Student: How does an antibody grip a site where oily leucines and tryptophans sit among charged side chains, with one kind favoring burial and the other needing water or a polar partner? The target is a helix-turn-helix domain protein from Posidoniimonas corsicana, and the binder is an antibody Fv, numbered sequentially along each chain.

Target: MQQTTRVLDSCRLPVIHIDTLAEHLRVERRWIINHWLKYDGPAGPCPHWRDGQNTFFHVGDLDEWTHRRCLPENR

Starting design: VH: EVQLVESGGGLVKPGGSLKLSCAASGFTFSSYYMSWVRQTPEKRLEWVATINDDGSSKYYPDSVKGRFTISRDNAKNSLYLQMSSLRSEDTAMYYCARFNLSLDPTEDSNYWGQGTSVTVSS VL: EIVLTQSPALMAASPGEKVTITCSVSLSSGLSLFFWYQQKSETSPKPWIYGTSNLASGVPVRFSGSGSGTSYSLTISSMEAEDAATYYCQQQLGALNTFGGGTKLEIK

Tutor: It has to match the surface patch by patch. At the start, light Leu31 lies against target Leu25, Trp36 and Leu62, while heavy Asp53 and Asp54 pair with target Arg30. All structures and binding effects here come from computation rather than measurement. Each mutant is built on, and compared with, the best design so far.

Student: What does heavy T106Q do?

Tutor: It is predicted to be harmless. In CDR-H3, threonine rests against target Arg75, whereas glutamine finds no lasting partner, and light Leu33 loses its hold on target Thr66. Those contacts seem dispensable, but without a gain the starting design stays.

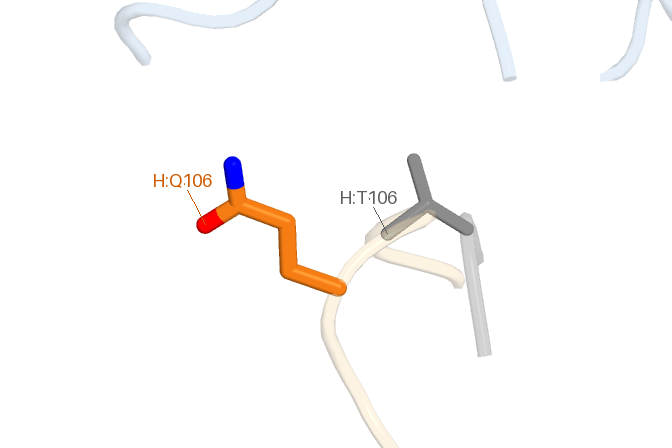
Heavy T106Q, with the old binder laid onto the new pose and no target residue near enough to draw; close-ups show old side chains gray, new ones orange and target residues blue. Each close-up shows one of several predicted models, with close polar atoms joined by dashes; only those that persist from model to model count as bonds in the text.

Student: And light S53F?

Tutor: That is predicted to be helpful. This CDR-L2 serine has no steady partner, but phenylalanine settles against target His67, Cys70, Leu71 and Pro72, probably burying a largely nonpolar patch that serine cannot cover. The light Gly30 backbone also gains a hydrogen bond to target Asp63, while heavy Thr106 and light Leu33 lose their packing. This becomes the best design so far.

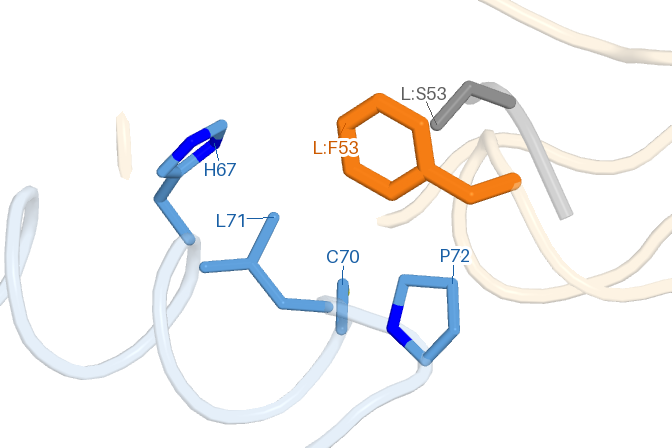
Light S53F with target His67, Cys70, Leu71 and Pro72.

Student: What about its neighbor, light N54M?

Tutor: The prediction is harmful, so Asn54 stays. Asparagine hydrogen-bonds to the backbone of target Cys70 and leans on Arg75. With methionine, the complex cannot be modelled reliably. Losing the amide's hydrogen bond is a plausible cause, since methionine cannot replace it.

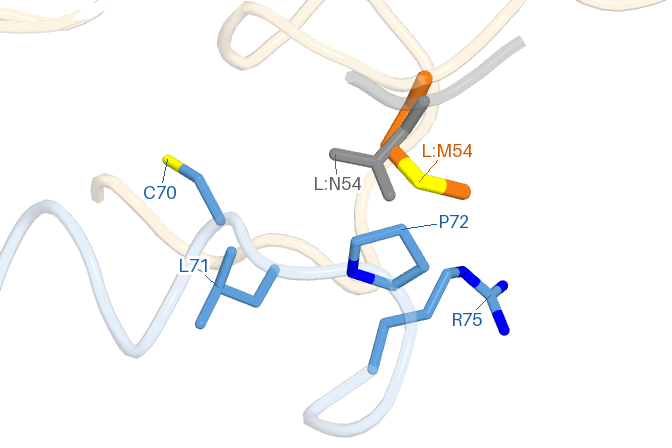
Light N54M with target Cys70, Leu71, Pro72 and Arg75.

Student: How does heavy N52D fare?

Tutor: It is predicted to be harmless, and is not kept. This CDR-H2 asparagine hydrogen-bonds to target Glu28. Aspartate gains a salt bridge with target Arg30 but puts a negative charge beside Glu28, so attraction and repulsion may cancel. Hydrogen bonds from heavy Tyr59 to the target Arg26 backbone and from light Gly30 to target Asp63 also disappear.

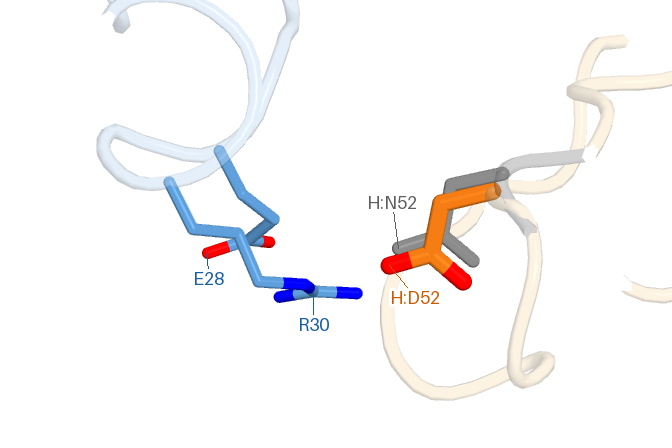
Heavy N52D with target Glu28 and Arg30.

Student: What happens with light F53W?

Tutor: It is predicted to be harmful, and Phe53 remains. Tryptophan still meets target His67, Cys70 and Leu71 but misses Pro72, suggesting that the larger ring fits less well. Heavy Leu103 and Pro105 gain contacts with target Arg69, apparently without compensating, and light Gly30 loses its bond to target Asp63.

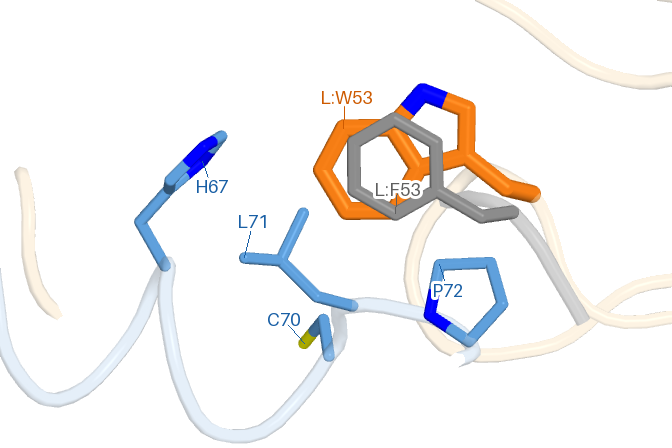
Light F53W with target His67, Cys70, Leu71 and Pro72.

Student: Suppose light G30D and light A95F come together?

Tutor: The pair is predicted to be very harmful and is dropped. The backbone of Gly30, in CDR-L1, hydrogen-bonds to target Arg6 and Asp63. Ala95, in CDR-L3, bonds backbone to backbone with target Leu25 and sits against Arg26. The mutant has no dependable pose. Aspartate might repel Asp63, or phenylalanine might crowd the target, but this mutant cannot separate them.

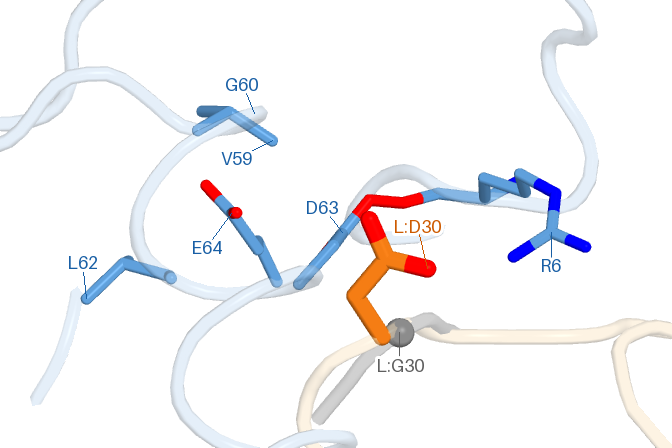
Light G30D, laid onto the earlier design's pose, with target Arg6, Val59, Gly60, Leu62, Asp63 and Glu64.

Student: And light G94S?

Tutor: This is predicted to be very harmful, so glycine stays. Gly94 only grazes target Leu25, yet serine leaves the binding arrangement unresolved. So faint a contact does not explain that. Glycine may allow a backbone shape that positions light Ala95 beside it.

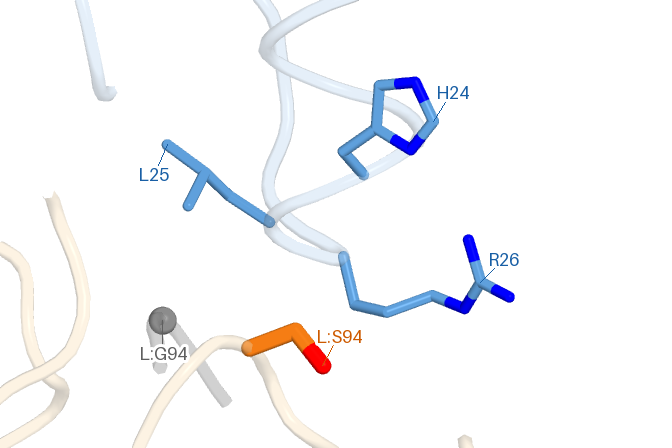
Light G94S with target His24, Leu25 and Arg26.

Student: What of heavy P105W with light L33N?

Tutor: Together they are predicted to be very harmful, and neither is kept. Heavy Pro105 rests against target Tyr39 and Arg75, while light Leu33, in CDR-L1, skims target Thr66 and Cys70. No trustworthy complex emerges for the mutant. Added bulk in one loop or lost hydrophobicity in the other could be responsible.

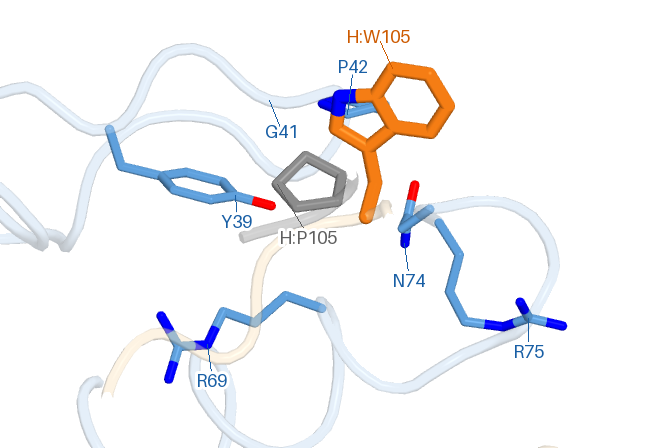
Heavy P105W with target Tyr39, Gly41, Pro42, Arg69, Asn74 and Arg75.

Student: How about heavy D104W?

Tutor: Harmless is the prediction, so the best design so far stands. Aspartate only brushes target Arg75, whereas tryptophan spreads across target His35, Tyr39, Trp65 and Arg69. Light Gly30 loses its bond to target Asp63. There is room for a ring, but the contacts do not explain why it brings no gain.

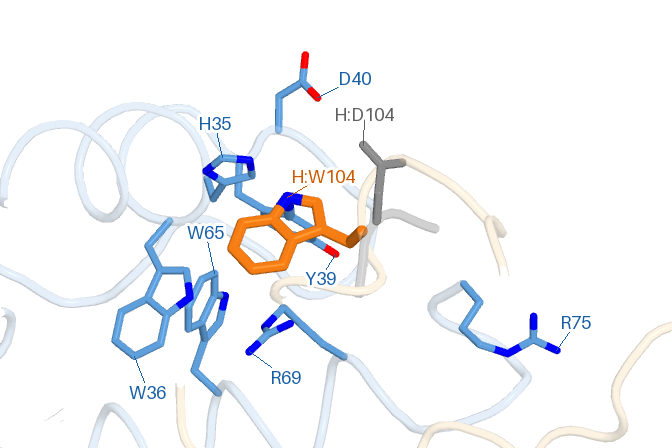
Heavy D104W with target His35, Trp36, Tyr39, Asp40, Trp65, Arg69 and Arg75.

Student: What does light A95F do alone?

Tutor: It is predicted to be very harmful, and is discarded. Alanine sits close against target Arg26 while bonding to the Leu25 backbone, and phenylalanine gives no reliable pose. The ring is probably too large for such a close approach. This mutation could account for the earlier pair's result, leaving light G30D unjudged.

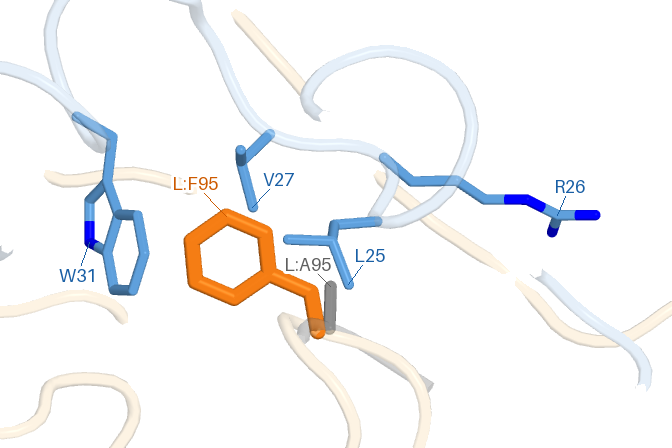
Light A95F with target Leu25, Arg26, Val27 and Trp31.

Student: And light L33R?

Tutor: The predicted effect is very harmful, so Leu33 stays. Leucine makes only glancing contact with target Thr66 and Cys70, but with arginine the complex cannot be placed with confidence. Perhaps this spot has no room or partner for a long, charged side chain, or leucine helps support the neighboring loops.

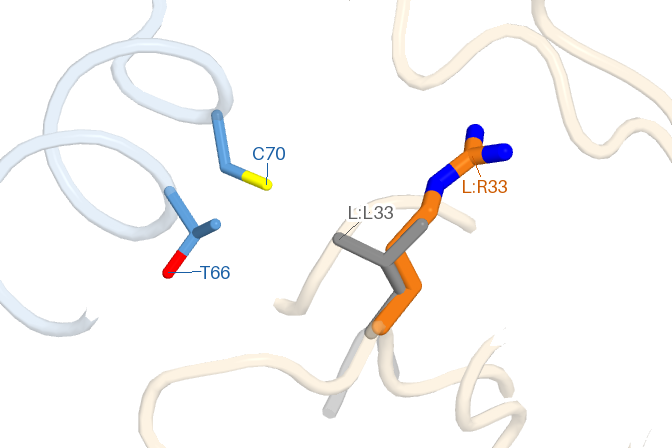
Light L33R with target Thr66 and Cys70.

Student: What about heavy L103E with light F53I?

Tutor: That combination is predicted to be very harmful and is set aside. Heavy Leu103 lies against target Cys70, and light Phe53 covers the patch from target His67 to Pro72. The mutant's pose is uncertain. Both a new charge and the loss of a flat ring could disturb packing around Cys70, and neither is isolated.

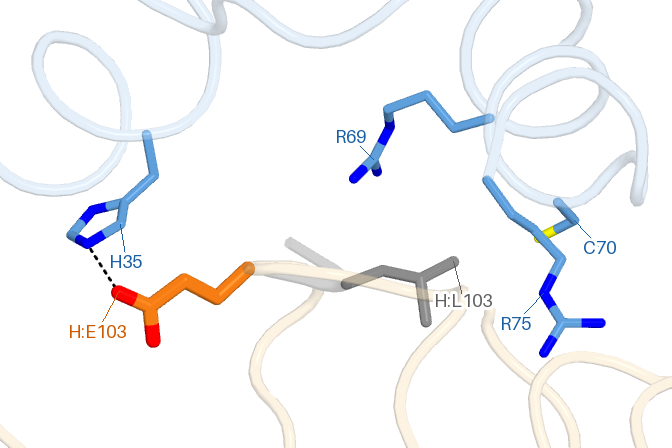
Heavy L103E with target His35, Arg69, Cys70 and Arg75.

Student: Where does light L93I leave things?

Tutor: Unchanged, as it is predicted to be harmless and is not adopted. This CDR-L3 leucine nestles against target Leu25, which isoleucine scarcely reaches, and light Gly30 loses its bond to target Asp63. A similarly oily side chain seems sufficient despite the looser fit.

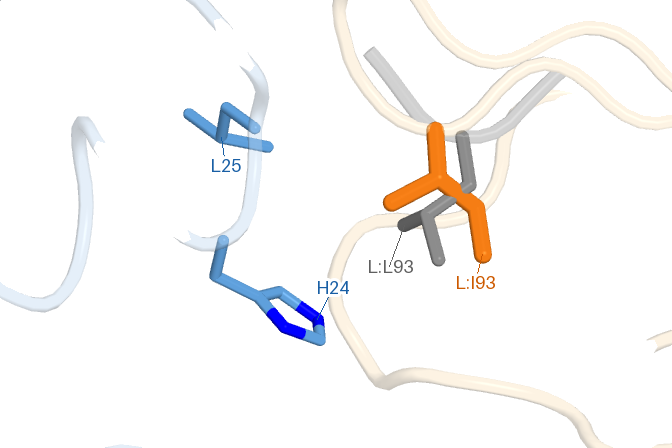
Light L93I with target His24 and Leu25.

Student: And light G51S?

Tutor: It is predicted to be harmless, and is not carried forward. In CDR-L2, serine firms up glycine's faint contact with target Cys70. However, backbone hydrogen bonds from heavy Ser102 to target Arg69 and from light Gly30 to target Asp63 vanish, possibly offsetting the gain.

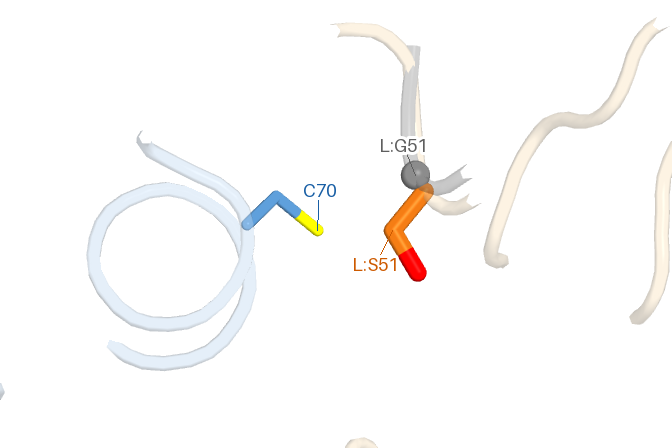
Light G51S with target Cys70.

Student: What does heavy P105R do?

Tutor: It is predicted to be helpful, making this the best design so far. Proline's packing against target Tyr39 and Arg75 gives way to a slight touch between arginine and target Asp40, and light Asn54 stops leaning on target Arg75. These contacts do not explain the improvement. Attraction toward Asp40 or a freer loop might contribute, but no salt bridge appears.

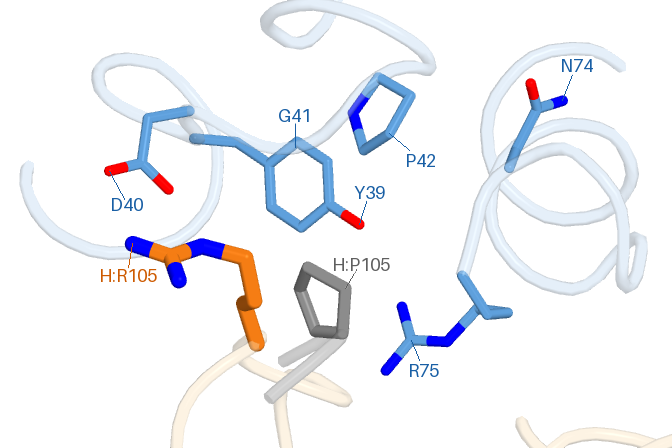
Heavy P105R with target Tyr39, Asp40, Gly41, Pro42, Asn74 and Arg75.

Student: How do light S29I and light L33Q fare together?

Tutor: They are predicted to be harmful, and both are left behind. In CDR-L1, Ser29 has no regular partner, and isoleucine merely grazes target Asp63. Leu33 now skims target Thr66, Arg69 and Cys70, of which glutamine retains only Arg69. This fits a preference for leucine at light position 33, though either mutation could be responsible.

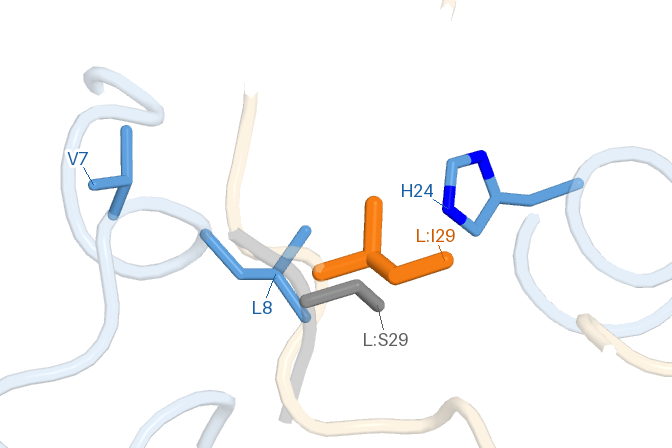
Light S29I with target Val7, Leu8 and His24.

Student: And light L31Q with light A95S?

Tutor: This pair is predicted to be helpful, and both are kept. Leu31, in CDR-L1, lies against target Leu21, Leu25, Trp36 and Leu62. Glutamine keeps Trp36 and Leu62 and hydrogen-bonds to target His24 and Asp63, so it appears to suit a pocket with a polar rim. Ser95 preserves alanine's contacts and adds a hydrogen bond to the target Arg26 backbone, presumably fitting because it is small. Light Ser29 gains a bond to target His24, while light Gly30 loses one to target Thr66. The credit cannot be divided between the mutations.

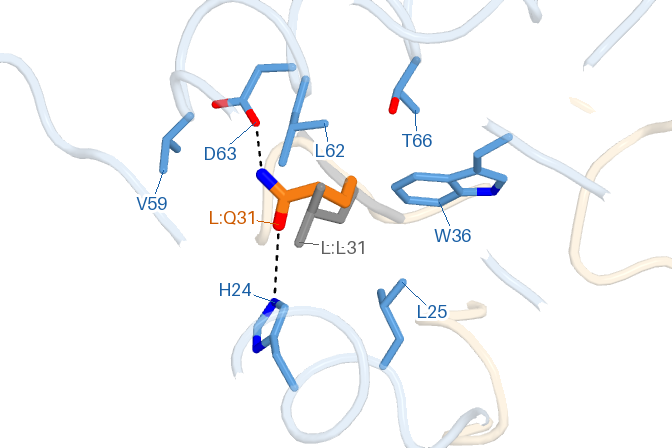
Light L31Q with target His24, Leu25, Trp36, Val59, Leu62, Asp63 and Thr66.

Student: Which design is best overall?

Tutor: The one carrying light S53F, L31Q and A95S with heavy P105R. It is predicted to bind far better than the start, and its interface is modelled with confidence.

Final design: VH: EVQLVESGGGLVKPGGSLKLSCAASGFTFSSYYMSWVRQTPEKRLEWVATINDDGSSKYYPDSVKGRFTISRDNAKNSLYLQMSSLRSEDTAMYYCARFNLSLDRTEDSNYWGQGTSVTVSS VL: EIVLTQSPALMAASPGEKVTITCSVSLSSGQSLFFWYQQKSETSPKPWIYGTFNLASGVPVRFSGSGSGTSYSLTISSMEAEDAATYYCQQQLGSLNTFGGGTKLEIK

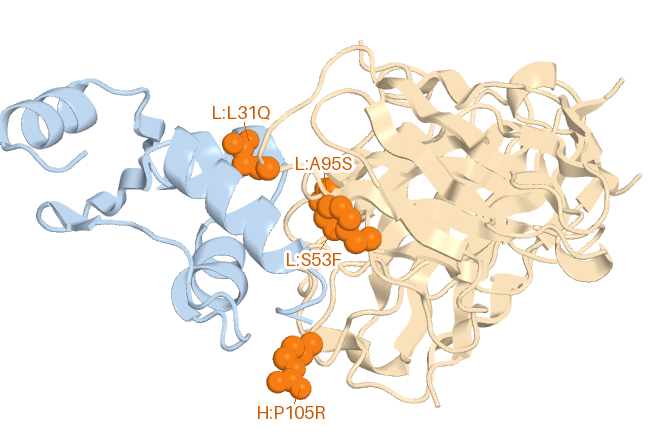
The whole final complex, with the target pale blue, the binder pale orange and side chains that differ from the start as orange spheres.

Student: So what does this target want from a binder?

Tutor: The predictions favor phenylalanine at light 53 over the target's His67, Cys70, Leu71 and Pro72 patch, with light Asn54 bonding to the Cys70 backbone. Along target Leu25 and Arg26, they favor an oily residue at light 93, glycine at 94 and a small residue at 95. Serine there is favored jointly with glutamine at light 31, which combines packing with hydrogen bonds.

On the heavy chain, Tyr33 and Leu101 cover target Trp31, Ser57 and Tyr59 hydrogen-bond to target Glu28, and Asp53 and Asp54 pair with target Arg30, though none of these is tested by mutation. Arginine is favored over proline at heavy 105, for unclear reasons.

The predictions argue against tryptophan at light 53, methionine at 54, serine at 94 and a bulky ring at 95. At light 33, avoid arginine and treat other polar replacements with caution, even though leucine's own contacts are faint.